# Mutating a nanobody against a Sel1 repeat protein

The target is a bacterial Sel1 repeat family protein, possibly a single domain of it.

Target sequence: MDAEVRQLMEQASRGHPASQRELAARFFYGRGVERSVAEATGWLVLAALGGDEGAKHLLRQLCTRNMLNIPLPRRALD

Starting nanobody, numbered sequentially rather than by an antibody scheme: QVQLQESGGGLVQAGGSLRLSCTASGRTSSINRVGWFRQAPGKEREFVATVFWSYGVTDYADSVKGRFTISRDNAKNTVYLQMNSLKPEDTAVYYCAALRRPGLVRAENFDYWGQGTQVTVSS

Computed backbone of the complex, before any changes:
Amino acid sequence: MDAEVRQLMEQASRGHPASQRELAARFFYGRGVERSVAEATGWLVLAALGGDEGAKHLLRQLCTRNMLNIPLPRRALD
Amino acid sequence: QVQLQESGGGLVQAGGSLRLSCTASGRTSSINRVGWFRQAPGKEREFVATVFWSYGVTDYADSVKGRFTISRDNAKNTVYLQMNSLKPEDTAVYYCAALRRPGLVRAENFDYWGQGTQVTVSS
């Protein structure tokens, strides 16, 4: 696992929304970590709940395209 | 399903040390993270430490940073919490918990819980 991804995991776990969105992208594309849509979606939801507007917009787009297979908290789409 | 069993709690004097163990069984391949939480009488359950099951990345509450160390033994499906320089404020029931998906280190996000082990630190 990439050292940058390790740092993102630490920051994301502490609730940094921008780090959560970036970590979501890393998992979504498999950059520096094995690709995982489930991990990507989970971190993206956390970023949206933390107020990251980019994460909210991306999450809405993924829902519209039916690309998510996990339950979403309603507040993540606000 | 995942089952968690804590051990290693007890009574210790201030400045002392204890090591807690949490052994996971069942569908352990589905675990994203294991964490330790604690609850003192009359207080809410609070985060202590966590480790990513597959990635080994750790994090700690500010109140225990530098005194507590979380680690895991992959061969034994066991997570440890080494607690050094214990203070009376550390007195609580300590719970092991597991999370199956990404989440903040808050109690309401964890899916599976052990029954808890008492740690009492005397003055």

All structures and changes in binding described here are predictions, not measurements.

1. R33N/F52W/P102T, with one mutation in each of the nanobody's three binding loops (CDRs), is computed to be unfavorable. Neither this variant nor the starting design settles into a reliable pose, so there are no trustworthy contacts to compare. The starting design remains the incumbent, the best so far.

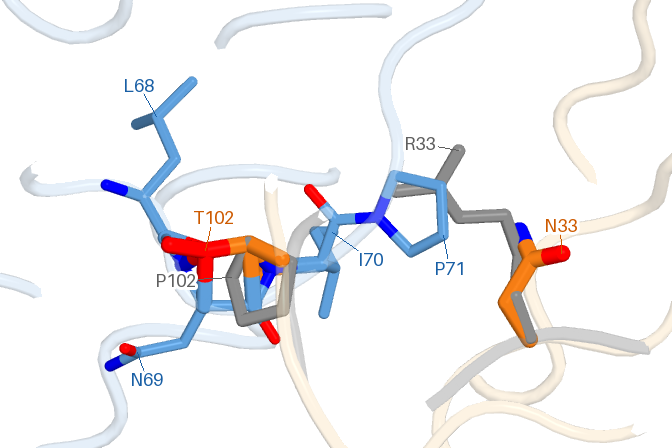
R33N and P102T near target Leu68, Asn69, Ile70 and Pro71, with the old binder overlaid on the new pose, old side chains gray, new ones orange and target residues blue. Throughout, dashed lines are the polar contacts of just the one model drawn; the text counts only contacts that most of the models share.

2. With V57W/G103F/V105H, predicted affinity decreases. All three mutations put larger rings into CDR2 or CDR3, but the binder's placement remains uncertain and no contact explains the decline.

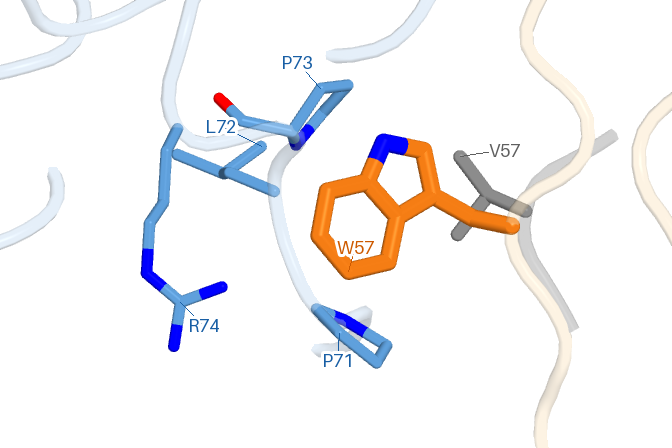
V57W near target Pro71, Leu72, Pro73 and Arg74, with the old binder overlaid on the new pose.

3. F52D/Y55N makes the modelled interface deteriorate. Two CDR2 aromatics give way to small polar residues, which may remove useful hydrophobic surface, though without a dependable pose that is a guess.

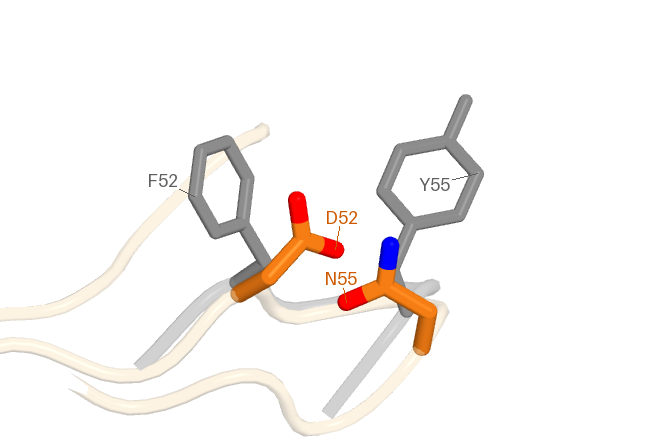
F52D and Y55N, with the old binder overlaid on the new pose and no target residue close enough to draw.

4. P102A, in CDR3, is computed to be favorable and becomes the incumbent. A credible pose now appears, with Ala102 resting against Gly42 and Trp43 of a target helix. A methyl group suits the shallow surface over a glycine, and removing the proline ring may let the loop adjust to it.

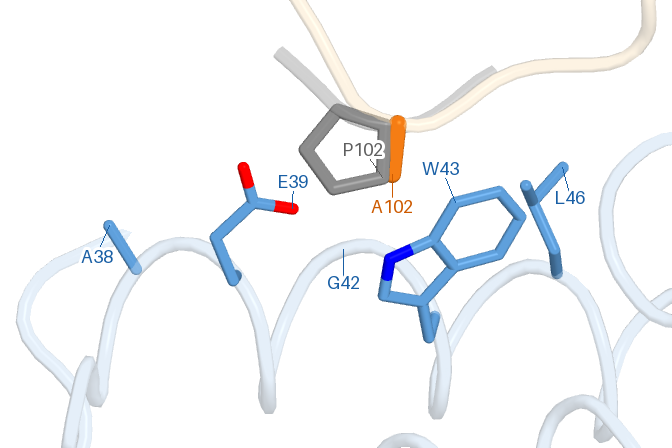
P102A with target Glu39, Gly42, Trp43 and Leu46.

5. For N32F/A102P/G103S, predicted affinity decreases sharply, and the pose becomes unreliable. In the incumbent, the binder's Asn32 hydrogen-bonds to target Glu39, which a phenylalanine side chain cannot do. The variant also restores the proline whose removal helped, so there are at least two suspects.

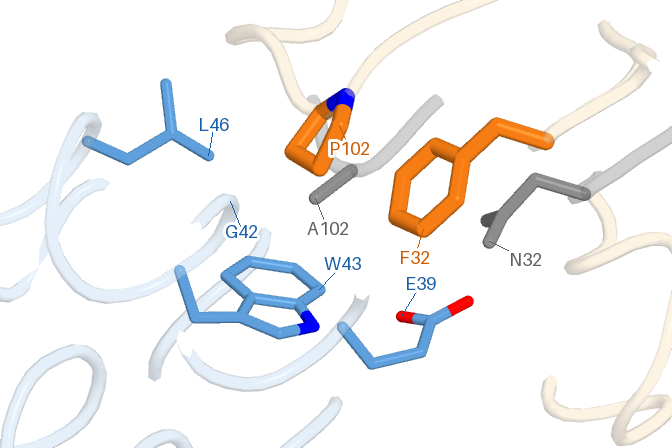
N32F and A102P with target Glu39, Gly42, Trp43 and Leu46.

6. F52I/A102L/G103Y is computed to be strongly unfavorable, leaving no convincing pose. The incumbent's Phe52 lies against target Met9 and Trp43, and its Gly103 just grazes Ser13, Trp43 and Leu46. Losing the flat ring could weaken that packing, while two larger CDR3 residues could crowd the same patch.

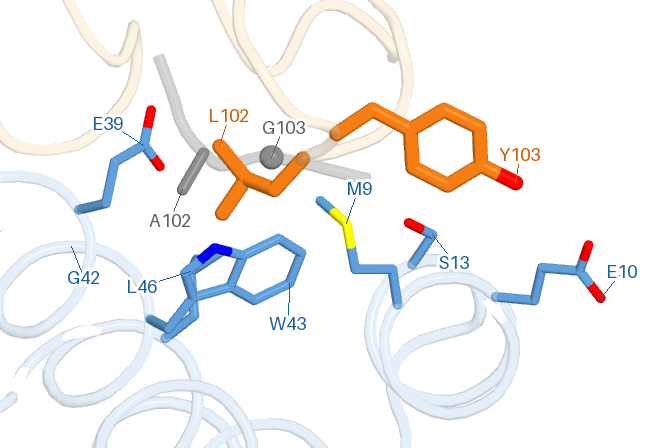
A102L and G103Y with target Met9, Ser13, Gly42, Trp43 and Leu46.

7. The modelled interface deteriorates badly with V57M/T58Y/D59K, and the binder's position is again in doubt. In the incumbent's CDR2, Val57 contacts target Met1, Arg6 and Met9, Thr58 brushes Glu10, and Asp59 forms a salt bridge with Arg14. Lysine would turn that attraction into repulsion, a plausible cause, though the two bulkier neighbors may contribute.

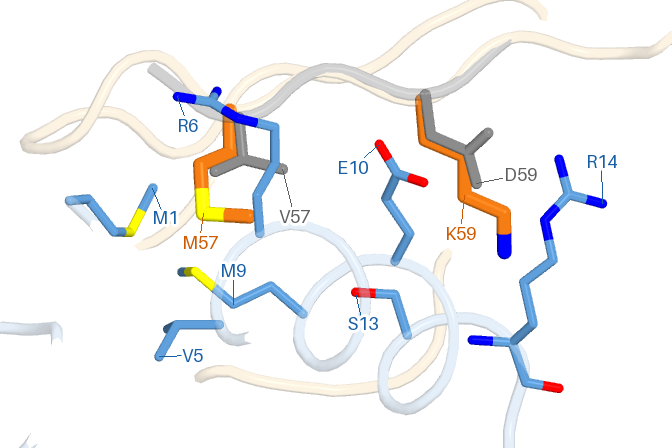
V57M and D59K overlaid on the earlier design's pose, with target Met1, Arg6, Met9, Glu10 and Arg14.

8. Y55F/V57I/D59Q looks milder, yet predicted affinity decreases steeply and no trustworthy pose remains. The binder's Tyr55, which sits against target Met1, Met9, Phe27, Val33 and Glu39, loses its hydroxyl, and position 57 grows. As in the previous variant, position 59 loses the negative charge that pairs with target Arg14, suggesting that this charge matters.

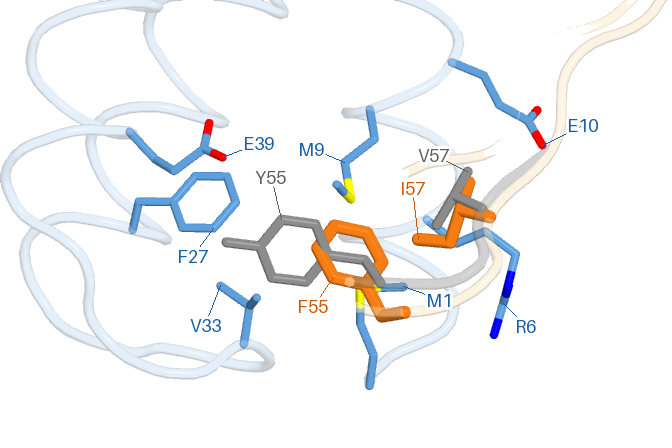
Y55F and V57I overlaid on the earlier design's pose, with target Met1, Arg6, Met9, Phe27, Val33 and Glu39.

9. G56D/G103S is computed to be unfavorable. Both binder glycines make only glancing contact, Gly56 with target Arg6 and Gly103 with Ser13, Trp43 and Leu46. Replacing them could restrict the loops, but the variant's uncertain pose does not show which is responsible.

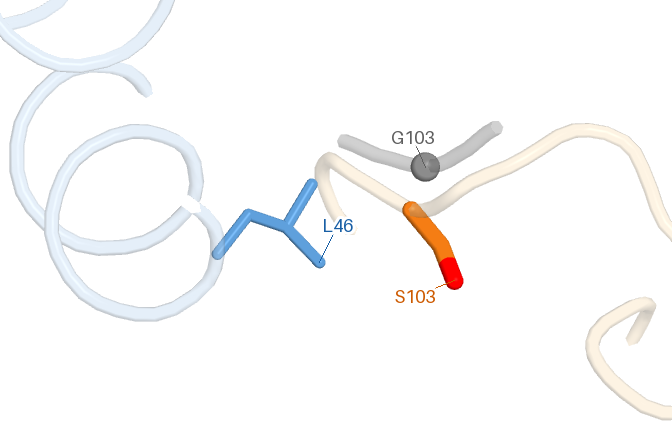
G103S with target Leu46.

10. With G103L alone, predicted affinity decreases and the pose is no longer dependable. Leucine might seem a natural partner for the target's nearby Trp43 and Leu46, but this loop may lack room for it or rely on glycine's flexibility.

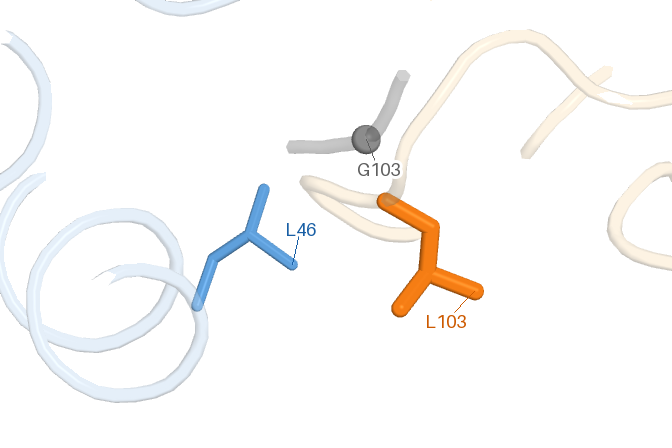
G103L with target Leu46.

11. V57A/L104I improves the modelled interface, giving a new incumbent. Ala57 keeps valine's contact with target Met9 but gives up Met1 and Arg6, while Ile104 lies on target Gly15 as leucine did. Elsewhere, the binder's Arg33 now rests on Trp43, and its Asp59 comes up against Glu10 despite their like charges. The smaller residue at 57 may let the binder settle differently, but the two mutations are not tested separately.

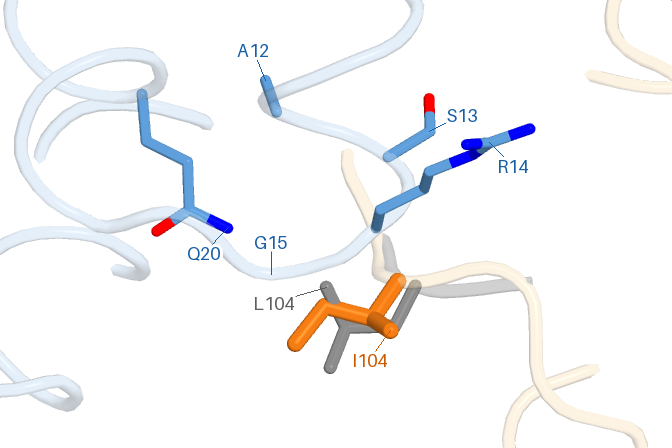
L104I with target Ala12, Ser13, Arg14, Gly15 and Gln20.

12. G103S on its own is computed to be strongly unfavorable, and the pose loses its certainty. The incumbent's Gly103 only skims target Ser13, Trp43 and Leu46, so the contacts hardly explain a drop this large. Loop shape may be involved.

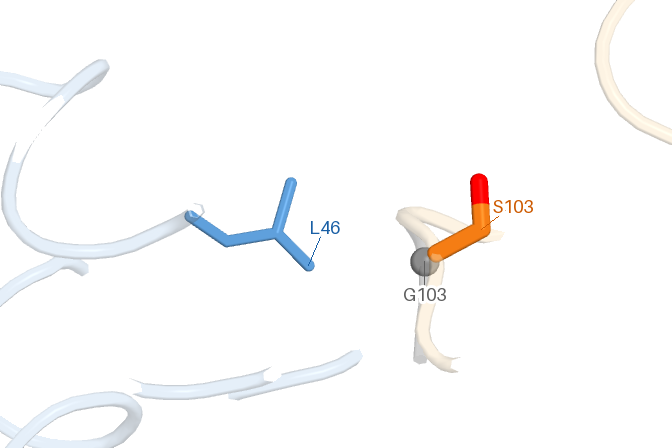
G103S beside target Leu46.

13. Under N32G/V105F, the modelled interface deteriorates severely, with no reliable placement. Glycine removes the binder's Asn32 side chain, the hydrogen-bond partner of target Glu39. The binder's Val105 bonds to target Ser13 backbone to backbone, which phenylalanine could also do in principle, although its bulk might push the two chains apart.

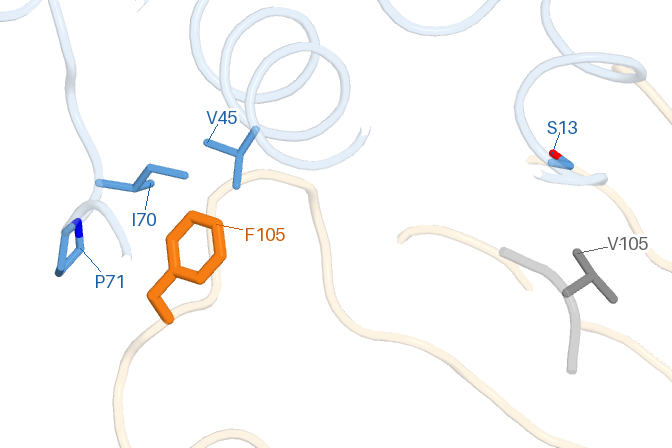
V105F overlaid on the earlier design's pose, with target Ser13, Val45, Ile70 and Pro71.

14. With F52W/G103S/R106K, predicted affinity increases greatly, and this variant takes over as the incumbent. Trp52 retains the contacts with target Met9 and Trp43 and extends to Leu23 and Phe27, as suits a larger ring on a hydrophobic patch. The binder's Tyr55 trades its packing against Glu39 for a hydrogen bond to the backbone of target Glu34. Ser103 touches as lightly as glycine did, and position 106 has no persistent contact before or after. Tryptophan is the likeliest contributor, but context evidently counts: F52W was part of the unfavorable first variant, and G103S alone was harmful.

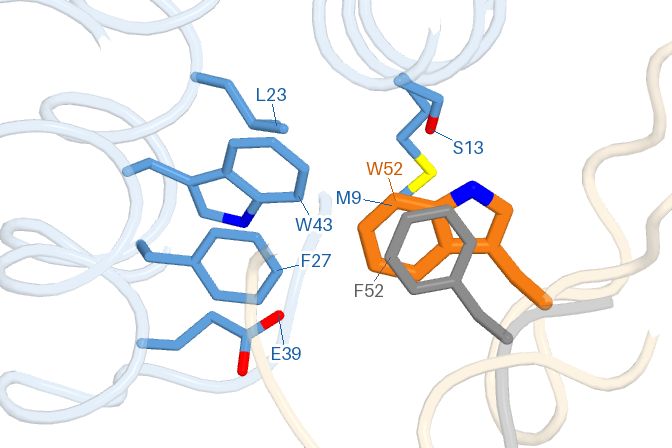
F52W with target Met9, Ser13, Leu23, Phe27, Glu39 and Trp43.

15. S30G, in CDR1, is computed to be highly unfavorable and leaves the pose unresolved. The binder's Ser30 has no lasting contact with the target, so lost contacts cannot account for this. Glycine might loosen the loop that carries Asn32 and Arg33.

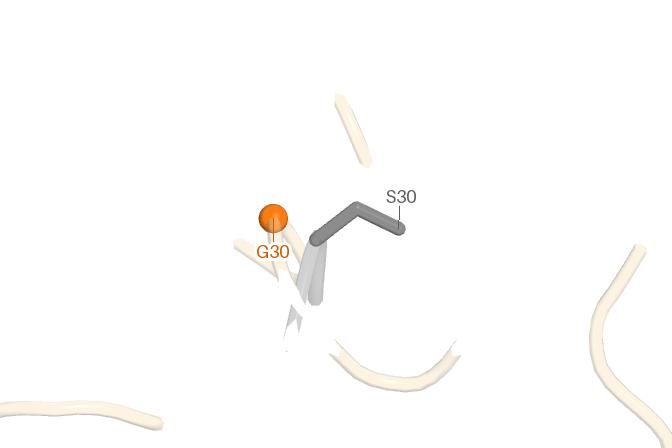
S30G overlaid on the earlier design's pose, with no target residue close enough to draw.

16. The modelled interface improves with G56D/R100G/A107V, which is kept. Asp56 lightly touches target Arg6, where the incumbent's glycine had no steady contact. Positions 100 and 107 make no consistent contact either way, and the backbone of the binder's Tyr60 loses a hydrogen bond to target Arg14. Adding an acid and removing an arginine may suit the target's Arg6 and Arg14, but the contacts explain little, and G56D also appeared in the unfavorable ninth variant.

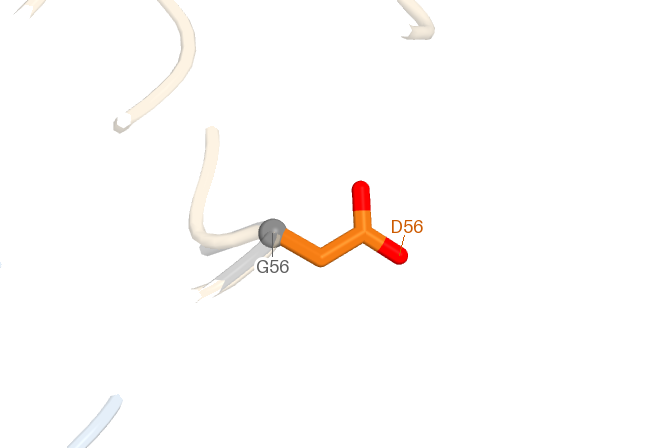
G56D, with no target residue close enough to draw.

That last incumbent is the best design overall, with a confidently modelled interface and a large predicted gain over the start. It carries F52W/G56D/V57A/R100G/P102A/G103S/L104I/R106K/A107V.

Final sequence: QVQLQESGGGLVQAGGSLRLSCTASGRTSSINRVGWFRQAPGKEREFVATVWWSYDATDYADSVKGRFTISRDNAKNTVYLQMNSLKPEDTAVYYCAALGRASIVKVENFDYWGQGTQVTVSS

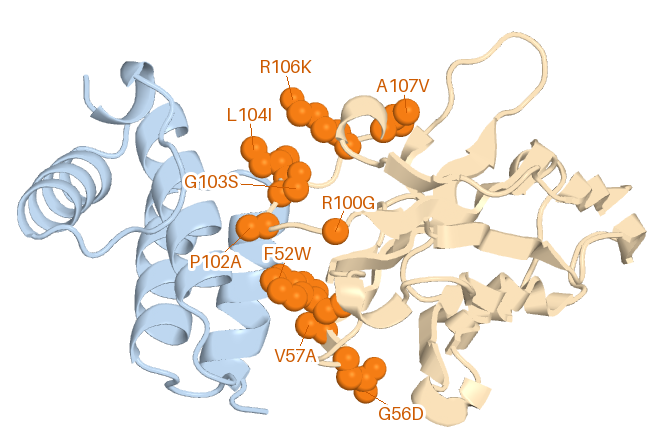
The final complex, with the target pale blue, the binder pale orange and side chains that differ from the start shown as orange spheres.

The predictions favor a binder that covers the target's hydrophobic patch with CDR2 aromatics: Trp52 against Met9, Leu23, Phe27 and Trp43, and Tyr55 against Met1, Met9, Phe27 and Val33, with a hydrogen bond to the Glu34 backbone. Small residues fit alongside, with Ala57 on Met9 and Ala102 on Gly42 and Trp43. P102A is the only gain traced to a single mutation. Further along CDR3, Ile104 covers target Gly15 and the backbone of Val105 bonds to Ser13.

Around this core, the models favor polar partners: the binder's Asn32 for target Glu39, an acid at 59 for Arg14, and Arg33 to hydrogen-bond with Ser13 and lie against Trp43. Two like-charge pairs remain, binder Asp59 near target Glu10 and framework Lys65 near target Arg14, and whether relieving them helps is unknown.

The predictions argue against proline at 102, glycine at 30 and bulky residues at 103, where even serine is accepted only alongside F52W and R106K. They also disfavor enlarging positions 57 or 105 and replacing Asn32, Tyr55 or Asp59, though that evidence comes entirely from variants with several mutations.